The target was the thiol:disulfide interchange protein DsbD N-terminal domain-containing protein from a Gemmatimonadota bacterium.

Target sequence: MRLIAALLLVATAACQGPGGRAGGAGRAPLVVFEAGPPLRLMAAPGVRINARLKPALELDGGMVLRFDSPYLTADSAYFAAPPTAALPSGPRRGTLRVSVCPSGERLCRSLEMTVAW

Starting minibinder sequence: MEELKIKEKEFKEYKIIKLKLGDKEIELEKEKDSDEAVVHGETDVSSNEEADELVEKMKKAVSKKLNIKFLINK

Predicted complex (target, then binder):
Amino acid sequence: MRLIAALLLVATAACQGPGGRAGGAGRAPLVVFEAGPPLRLMAAPGVRINARLKPALELDGGMVLRFDSPYLTADSAYFAAPPTAALPSGPRRGTLRVSVCPSGERLCRSLEMTVAW
Amino acid sequence: MEELKIKEKEFKEYKIIKLKLGDKEIELEKEKDSDEAVVHGETDVSSNEEADELVEKMKKAVSKKLNIKFLINK
């Protein structure tokens, strides 16, 4: 049955690993990278980006961009608006590291992903 | 009681400190020049009470070796 085989192949392809997103097939990512300008990080509902450990993007070539926002939660622990970084003129690929903190949990999670735009 | 194991790693903008006590592990991440580190979980915990207990055990075990404030998620 070609339709059954095609559905199985689509499901298998949907299970492939990360390609600049956190999480697997059929699961919403905890953070979405938006190329902009400016570069922006969008947290999933129920997840906060830790402001006490600013997100870092190490570009190919070694330059490091830091994401920030002046809009913080009252305790200054989390960003209240998506943190941003200026769009660079050099390479448009790198490794993003971000501390994400699911609401109601005690431990944050460190995410590392390759991004390109 | 299991002996505390500490592994440190430096990333250009961060310092990463892995703490392992027996089968339990947490990861402290901080800005390079900060004495405050955010607590990250690499170990399965089944509840916030278990997470709090683990963090307090780690704080106690490390207190004489590292002068770092643990920042826990709320």

Every structure and binding outcome here was computed rather than measured.

## Round 1: Asn73→Trp

The Asn73→Trp variant was predicted to associate with the target far less readily than the template, meaning the best design so far (here, the starting one). In the binder's C-terminal loop, Asn73 had hydrogen-bonded to target Arg48 and Tyr78 and the backbones of Pro102 and Glu105. It had also nestled against target Cys101, Glu105, Arg106 and Cys108, pairing backbone to backbone with Arg106.

Tryptophan lay against target Asn50, Arg52, Ala77 and Tyr78 instead, and binder Lys74 lost its backbone hydrogen bonds. The indole was probably too big for the original niche.

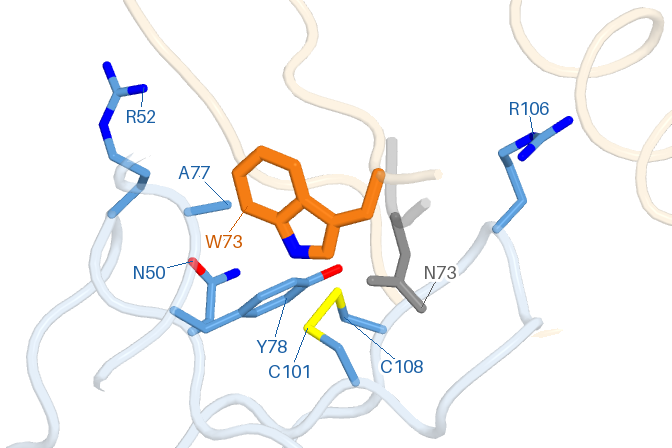
Asn73→Trp, with the old side chain gray, the new one orange, and target residues including Arg52, Tyr78 and Arg106 blue. The close-ups each come from a single predicted structure, whose polar contacts are dashed; a bond that most other predictions lack is treated as absent in the text.

## Round 2: His40→Tyr

Introduced into strand 4 of the binder, His40→Tyr severely compromised the predicted affinity. Tyrosine reproduced histidine's hydrogen bond to target Ser99 and its packing against Ser99, Cys108, Arg109 and Ser110. Next door, however, binder Gly41 lost its backbone hydrogen bond with target Cys108. The longer side chain may have nudged the main chains apart, so it pays to check an edit's neighbours too.

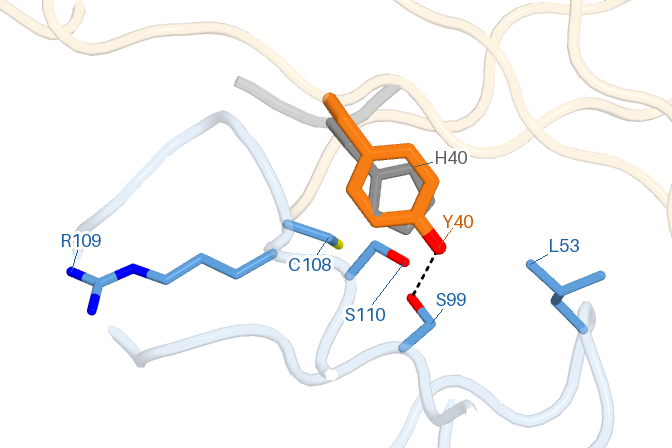
His40→Tyr beside target Ser99, Cys108, Arg109 and Ser110.

## Round 3: Glu13→Asp

The modelled complex with the Glu13→Asp variant was less tight than the template's. This binder loop residue had rested against target Arg66, which aspartate, a methylene shorter, hardly reached. Binder Tyr14 gained a hydrogen bond to target Arg97 but left Leu53, binder Lys12 left target Val64, and binder Glu31 lost its bond to the target's Lys54 backbone. With the charge unchanged, reach seemed to be what mattered.

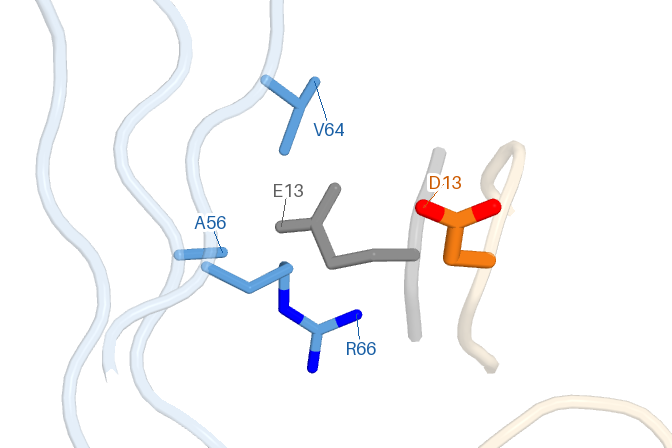
Glu13→Asp with target Ala56, Val64 and Arg66.

## Round 4: Asn73→Glu

Predicted binding with Asn73→Glu held about level, and the template kept asparagine. Glutamate gave up the hydrogen bonds to target Arg48, Pro102 and Glu105, and binder Lys74 lost its backbone bonds. However, glutamate formed a salt bridge with target Arg52 and preserved the Tyr78 hydrogen bond, the backbone pairing with Arg106 and the packing against Cys101 and Cys108. Staying seated in this niche, as tryptophan had not, apparently counted for more than the exact polar partners.

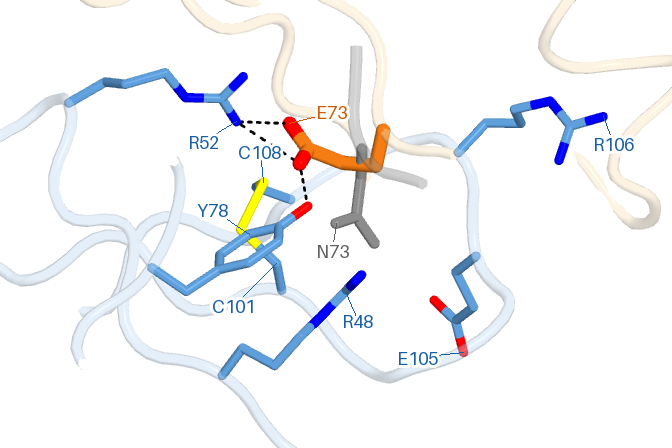
Asn73→Glu among target Arg48, Arg52, Tyr78 and Arg106.

## Round 5: Lys30→Leu

The Lys30→Leu variant was expected to associate about as readily as the template and was not kept. At this position in binder strand 3, both side chains only grazed target Leu53. Extra hydrophobicity presumably offered little where there was so little target surface to bury.

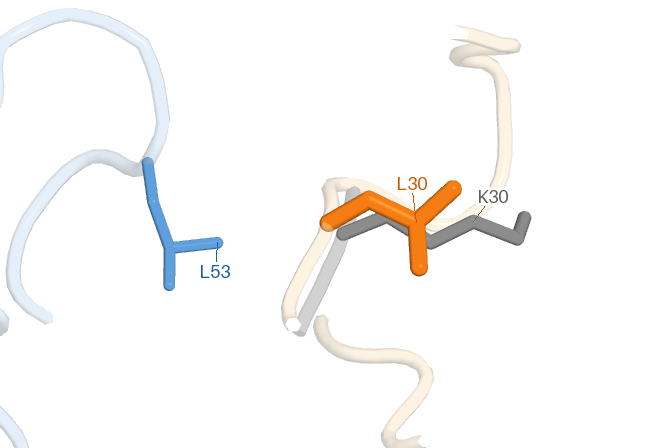
Lys30→Leu near target Leu53.

## Round 6: Lys74→Asn

Placed at the binder's C-terminus, Lys74→Asn improved the predicted affinity, and this variant became the template. The lysine's backbone had hydrogen-bonded to target Arg48 and Tyr78, while the asparagine's bonded only to Tyr78 in this model, so the contacts did not explain the gain. Removing a positive side chain near a target arginine might have eased repulsion.

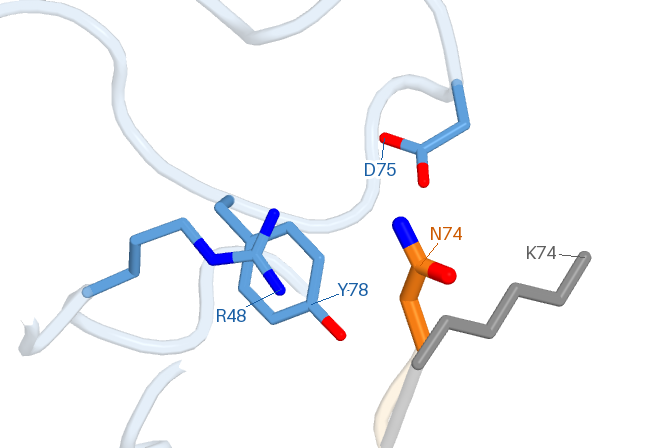
Lys74→Asn with target Arg48, Asp75 and Tyr78.

## Round 7: Ile72→Val

The computed complex with Ile72→Val was about as tight as the new template's, so isoleucine stayed. In the binder's terminal loop, valine settled against target Arg106, which isoleucine had only brushed. Among other shifts, binder Asn48 gained a hydrogen bond to that arginine's backbone, while binder Val38 and Val39 lost packing against target Cys108 and Leu107, respectively. Gains and losses may have cancelled.

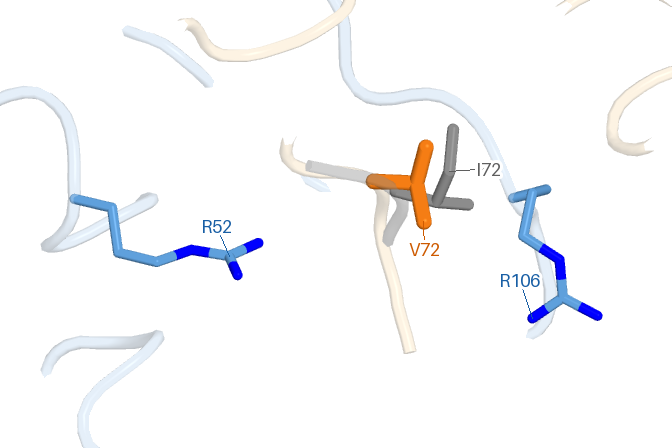
Ile72→Val alongside target Arg52 and Arg106.

## Round 8: Val38→Ile

Modelled binding with Val38→Ile was essentially unchanged, and the edit was left out. From binder strand 4, valine had touched target Asn50 and Cys108, and the larger isoleucine also reached Leu53. Binder Lys12 meanwhile traded contact with target Val64 for a hydrogen bond to the Gly62 backbone. There seemed to be room for another methyl group, but little reward for it.

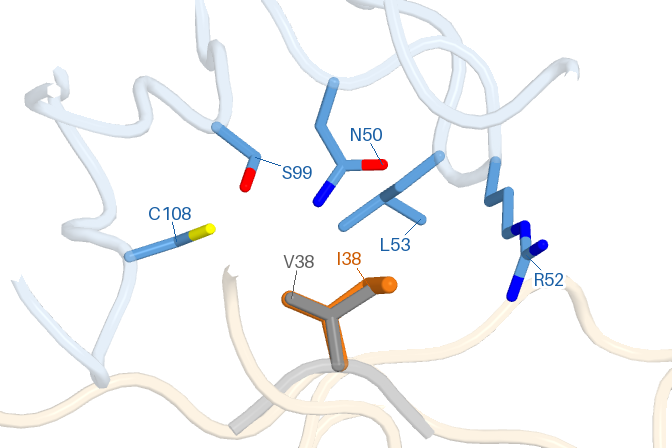
Val38→Ile amid target Asn50, Leu53 and Cys108.

## Round 9: Phe11→Leu

The Phe11→Leu variant was predicted to associate more readily than the template and replaced it, carrying Lys74→Asn along. Both side chains leaned on target Arg97 from a binder loop, so that contact did not need an aromatic ring.

The new interactions appeared elsewhere. Binder Lys12 and Tyr14 hydrogen-bonded to the backbones of target Gly62 and Ala56, respectively, and binder Glu36 formed a salt bridge with target Arg52. The smaller leucine perhaps let the loop and adjoining strand settle more snugly.

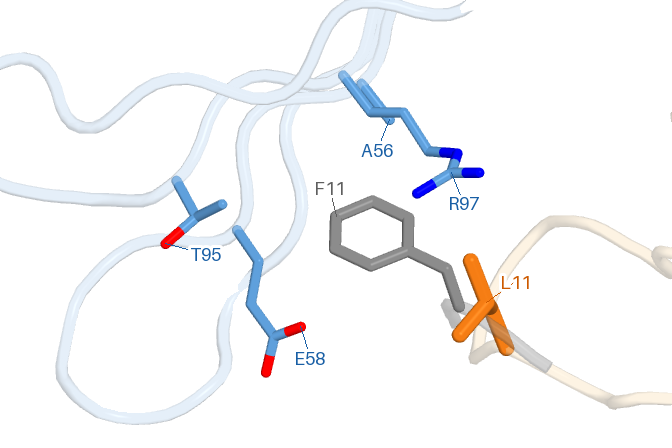
Phe11→Leu with target Ala56, Glu58, Thr95 and Arg97.

## Round 10: Ile72→Val

Introduced into the updated template, Ile72→Val roughly conserved the predicted affinity and was not adopted. This time both side chains lay against target Arg106, and binder Asn48 again picked up a hydrogen bond to that residue's backbone. Isoleucine's extra methyl group looked dispensable in either background.

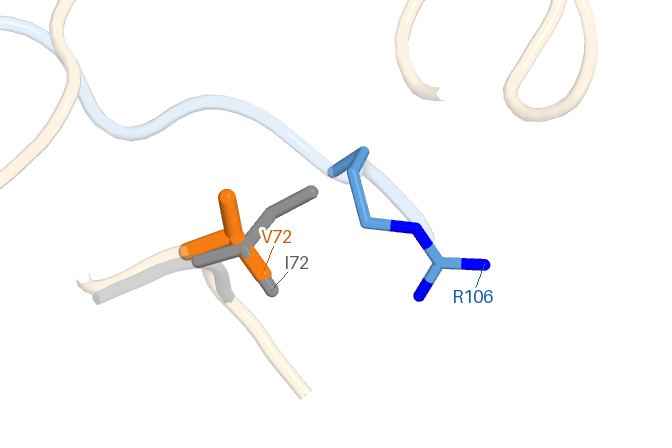
Ile72→Val next to target Arg106.

## Round 11: Val38→Ile

With Val38→Ile, the modelled complex was about as tight as the template's, and valine remained. Binder Val38 by now already reached target Leu53 as well as Asn50 and Cys108, so isoleucine found no new partner. Binder His40 added packing against target Ser99, without evident benefit.

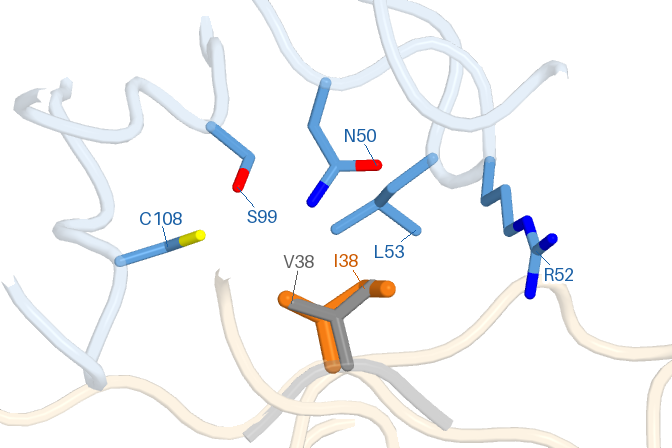
Val38→Ile with target Asn50, Leu53, Ser99 and Cys108.

## Round 12: Asn73→Trp

Predicted binding with Asn73→Trp worsened sharply against the current template. Tryptophan again abandoned asparagine's hydrogen bonds, including the backbone pairing with target Arg106, and rested on Arg52, Ala77 and Tyr78. New contacts from binder Asn48 and Ala51 to target Arg106 and Leu107 did not compensate. A large penalty in both backgrounds pointed to a poor fit at position 73 itself.

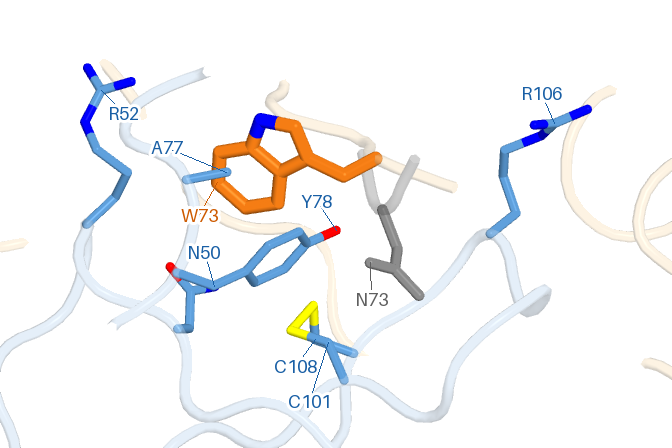
Asn73→Trp among target Arg52, Ala77, Tyr78 and Arg106.

## Round 13: Glu31→Asn

The Glu31→Asn variant was computed to associate about as readily as the template, which stayed in place. From binder strand 3, glutamate had touched target Leu53, hydrogen-bonded to the Lys54 backbone and formed a salt bridge with Arg66. Asparagine exchanged all that for a hydrogen bond to the target's Arg52 backbone, and binder Glu36 lost its salt bridge too. A polar link to this target loop's main chain was apparently enough.

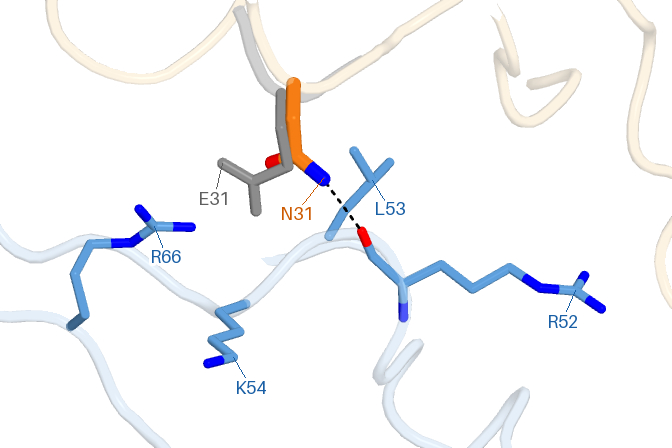
Glu31→Asn beside target Arg52, Leu53, Lys54 and Arg66.

## Round 14: Glu29→His

In binder strand 3, Glu29→His left the expected affinity about the same and was not carried forward. Histidine stayed against target Leu53 but lacked glutamate's salt bridge with Arg97 and hydrogen bond to Ser110. Binder His40 gained packing against target Ser99, while binder Val38 lost touch with target Leu53. Polar contacts often barely repay the cost of displacing water, which could explain the tolerance.

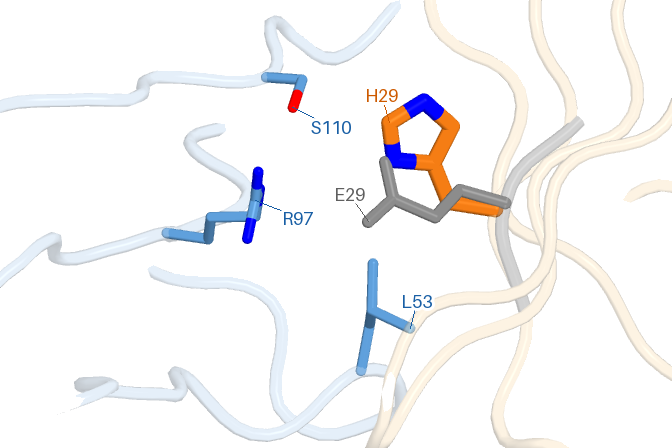
Glu29→His with target Leu53, Arg97 and Ser110.

## Round 15: Glu31→Ile

The complex with Glu31→Ile was predicted to be less tight than the template's. Isoleucine only skimmed target Arg52 and Leu53, replacing none of glutamate's polar interactions. Binder Tyr14 also lost its bond to the target's Ala56 backbone, and binder Val38 parted from target Asn50. Since neutral asparagine had been tolerated, the likelier problem was the missing hydrogen bond or the branched shape, rather than the lost charge.

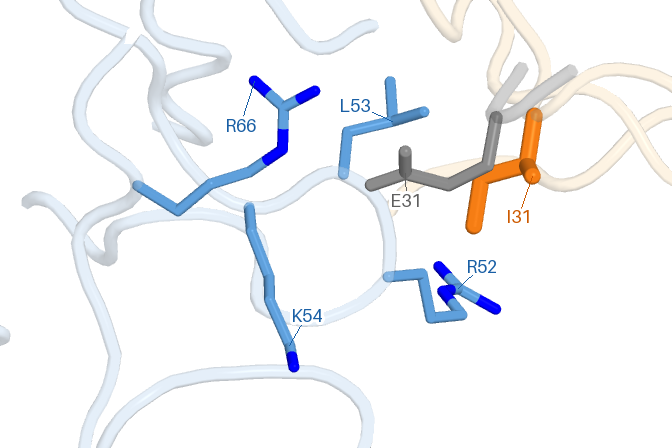
Glu31→Ile near target Arg52, Leu53, Lys54 and Arg66.

## Round 16: Gly41→Phe

Computed binding with Gly41→Phe worsened. In the loop after binder strand 4, phenylalanine retained glycine's backbone hydrogen bond with target Cys108 and added packing against Leu107. Binder Glu27 gained a salt bridge to target Arg97 and binder Asn48 a bond to the target's Arg106 backbone, while binder Glu36 lost its bridge to target Arg52. These contacts did not readily explain the decline, but the loop may have needed a conformation that glycine adopts more easily.

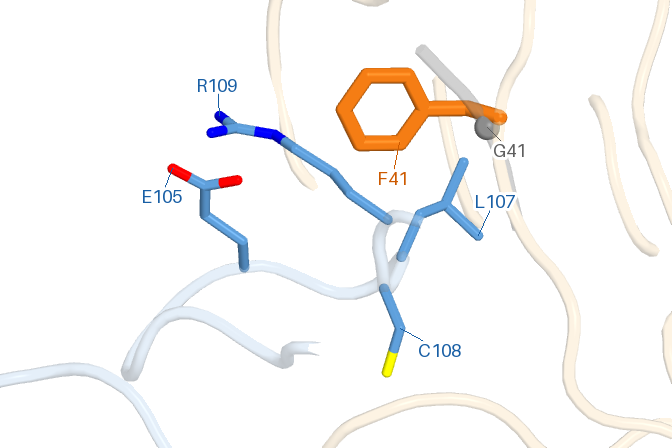
Gly41→Phe alongside target Leu107, Cys108 and Arg109.

## Round 17: Asn48→Thr

The Asn48→Thr variant associated about as readily as the template in the predictions and was not retained. In binder helix 1, threonine still lay against target Arg106 but dropped asparagine's hydrogen bond to the Gly104 backbone. That bond probably contributed little.

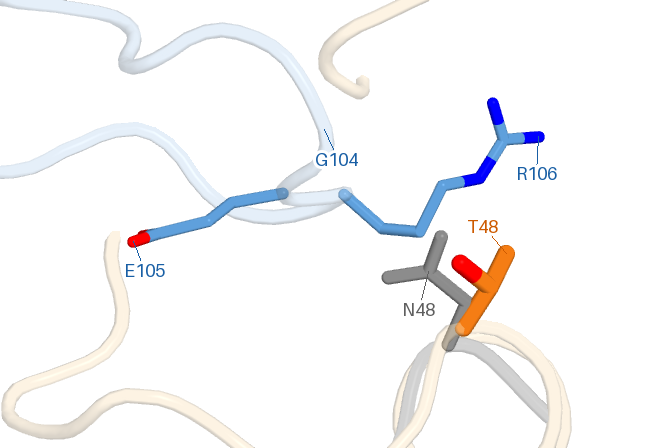
Asn48→Thr with target Gly104, Glu105 and Arg106.

## Round 18: Gly41→Ile

Built into the binder, Gly41→Ile compromised the predicted affinity. Isoleucine kept the backbone bond with target Cys108 and added contact with Leu107 and Arg109, and the binder's helix gained contacts nearby. However, binder Tyr14, Glu36 and Val38 lost interactions with target Ala56, Arg52 and Cys108, respectively. Aromatic and branched side chains had now both fared worse despite extra packing, suggesting that glycine's small size or flexibility helped the wider interface fit.

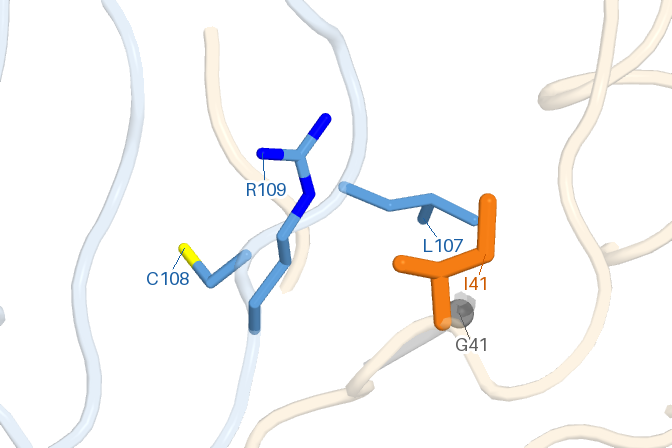
Gly41→Ile beside target Leu107, Cys108 and Arg109.

## The resulting design

The best design was the template from round 9, combining Lys74→Asn and Phe11→Leu. It was predicted to bind far better than the starting design, and its interface was modelled with confidence.

Final sequence: MEELKIKEKELKEYKIIKLKLGDKEIELEKEKDSDEAVVHGETDVSSNEEADELVEKMKKAVSKKLNIKFLINN

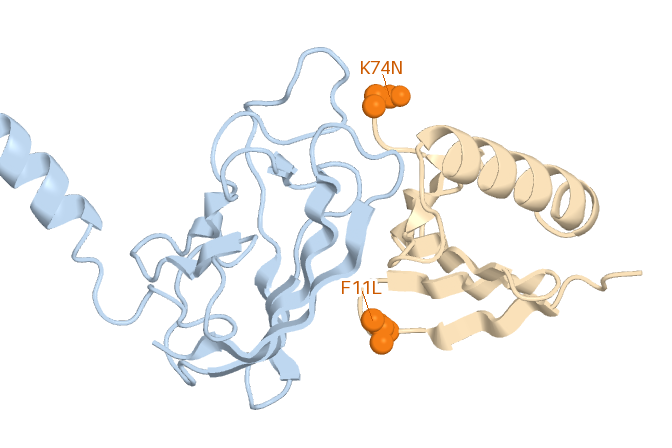
The whole final complex, with the target pale blue, the binder pale orange, and the Phe11→Leu and Lys74→Asn side chains as orange spheres.

## What this target wants from a binder

The predictions favored a binder whose main chain paired with the target's Arg106–Cys108 stretch, through binder Val39, Gly41 and Asn73. Around that pairing, they preferred histidine at binder position 40, glycine at 41, and a polar side chain that fitted the niche at 73, either asparagine or glutamate.

Elsewhere on the binder, they favored leucine over phenylalanine at 11, glutamate's reach at 13, a side chain at 31 able to hydrogen-bond to the target backbone, and asparagine over lysine at 74. Binder Tyr14 lay across target Leu53, Ala56 and Arg97, and binder Asp52 formed a salt bridge with target Arg106, although neither was tested by an edit. Binder positions 29, 30, 38, 48 and 72 tolerated the substitutions tried.

The predictions argued most strongly against tryptophan at 73 and tyrosine at 40, and also against bulk at 41, a shorter acid at 13 and isoleucine at 31. Overall, they favored preserving the backbone fit over adding hydrophobic bulk.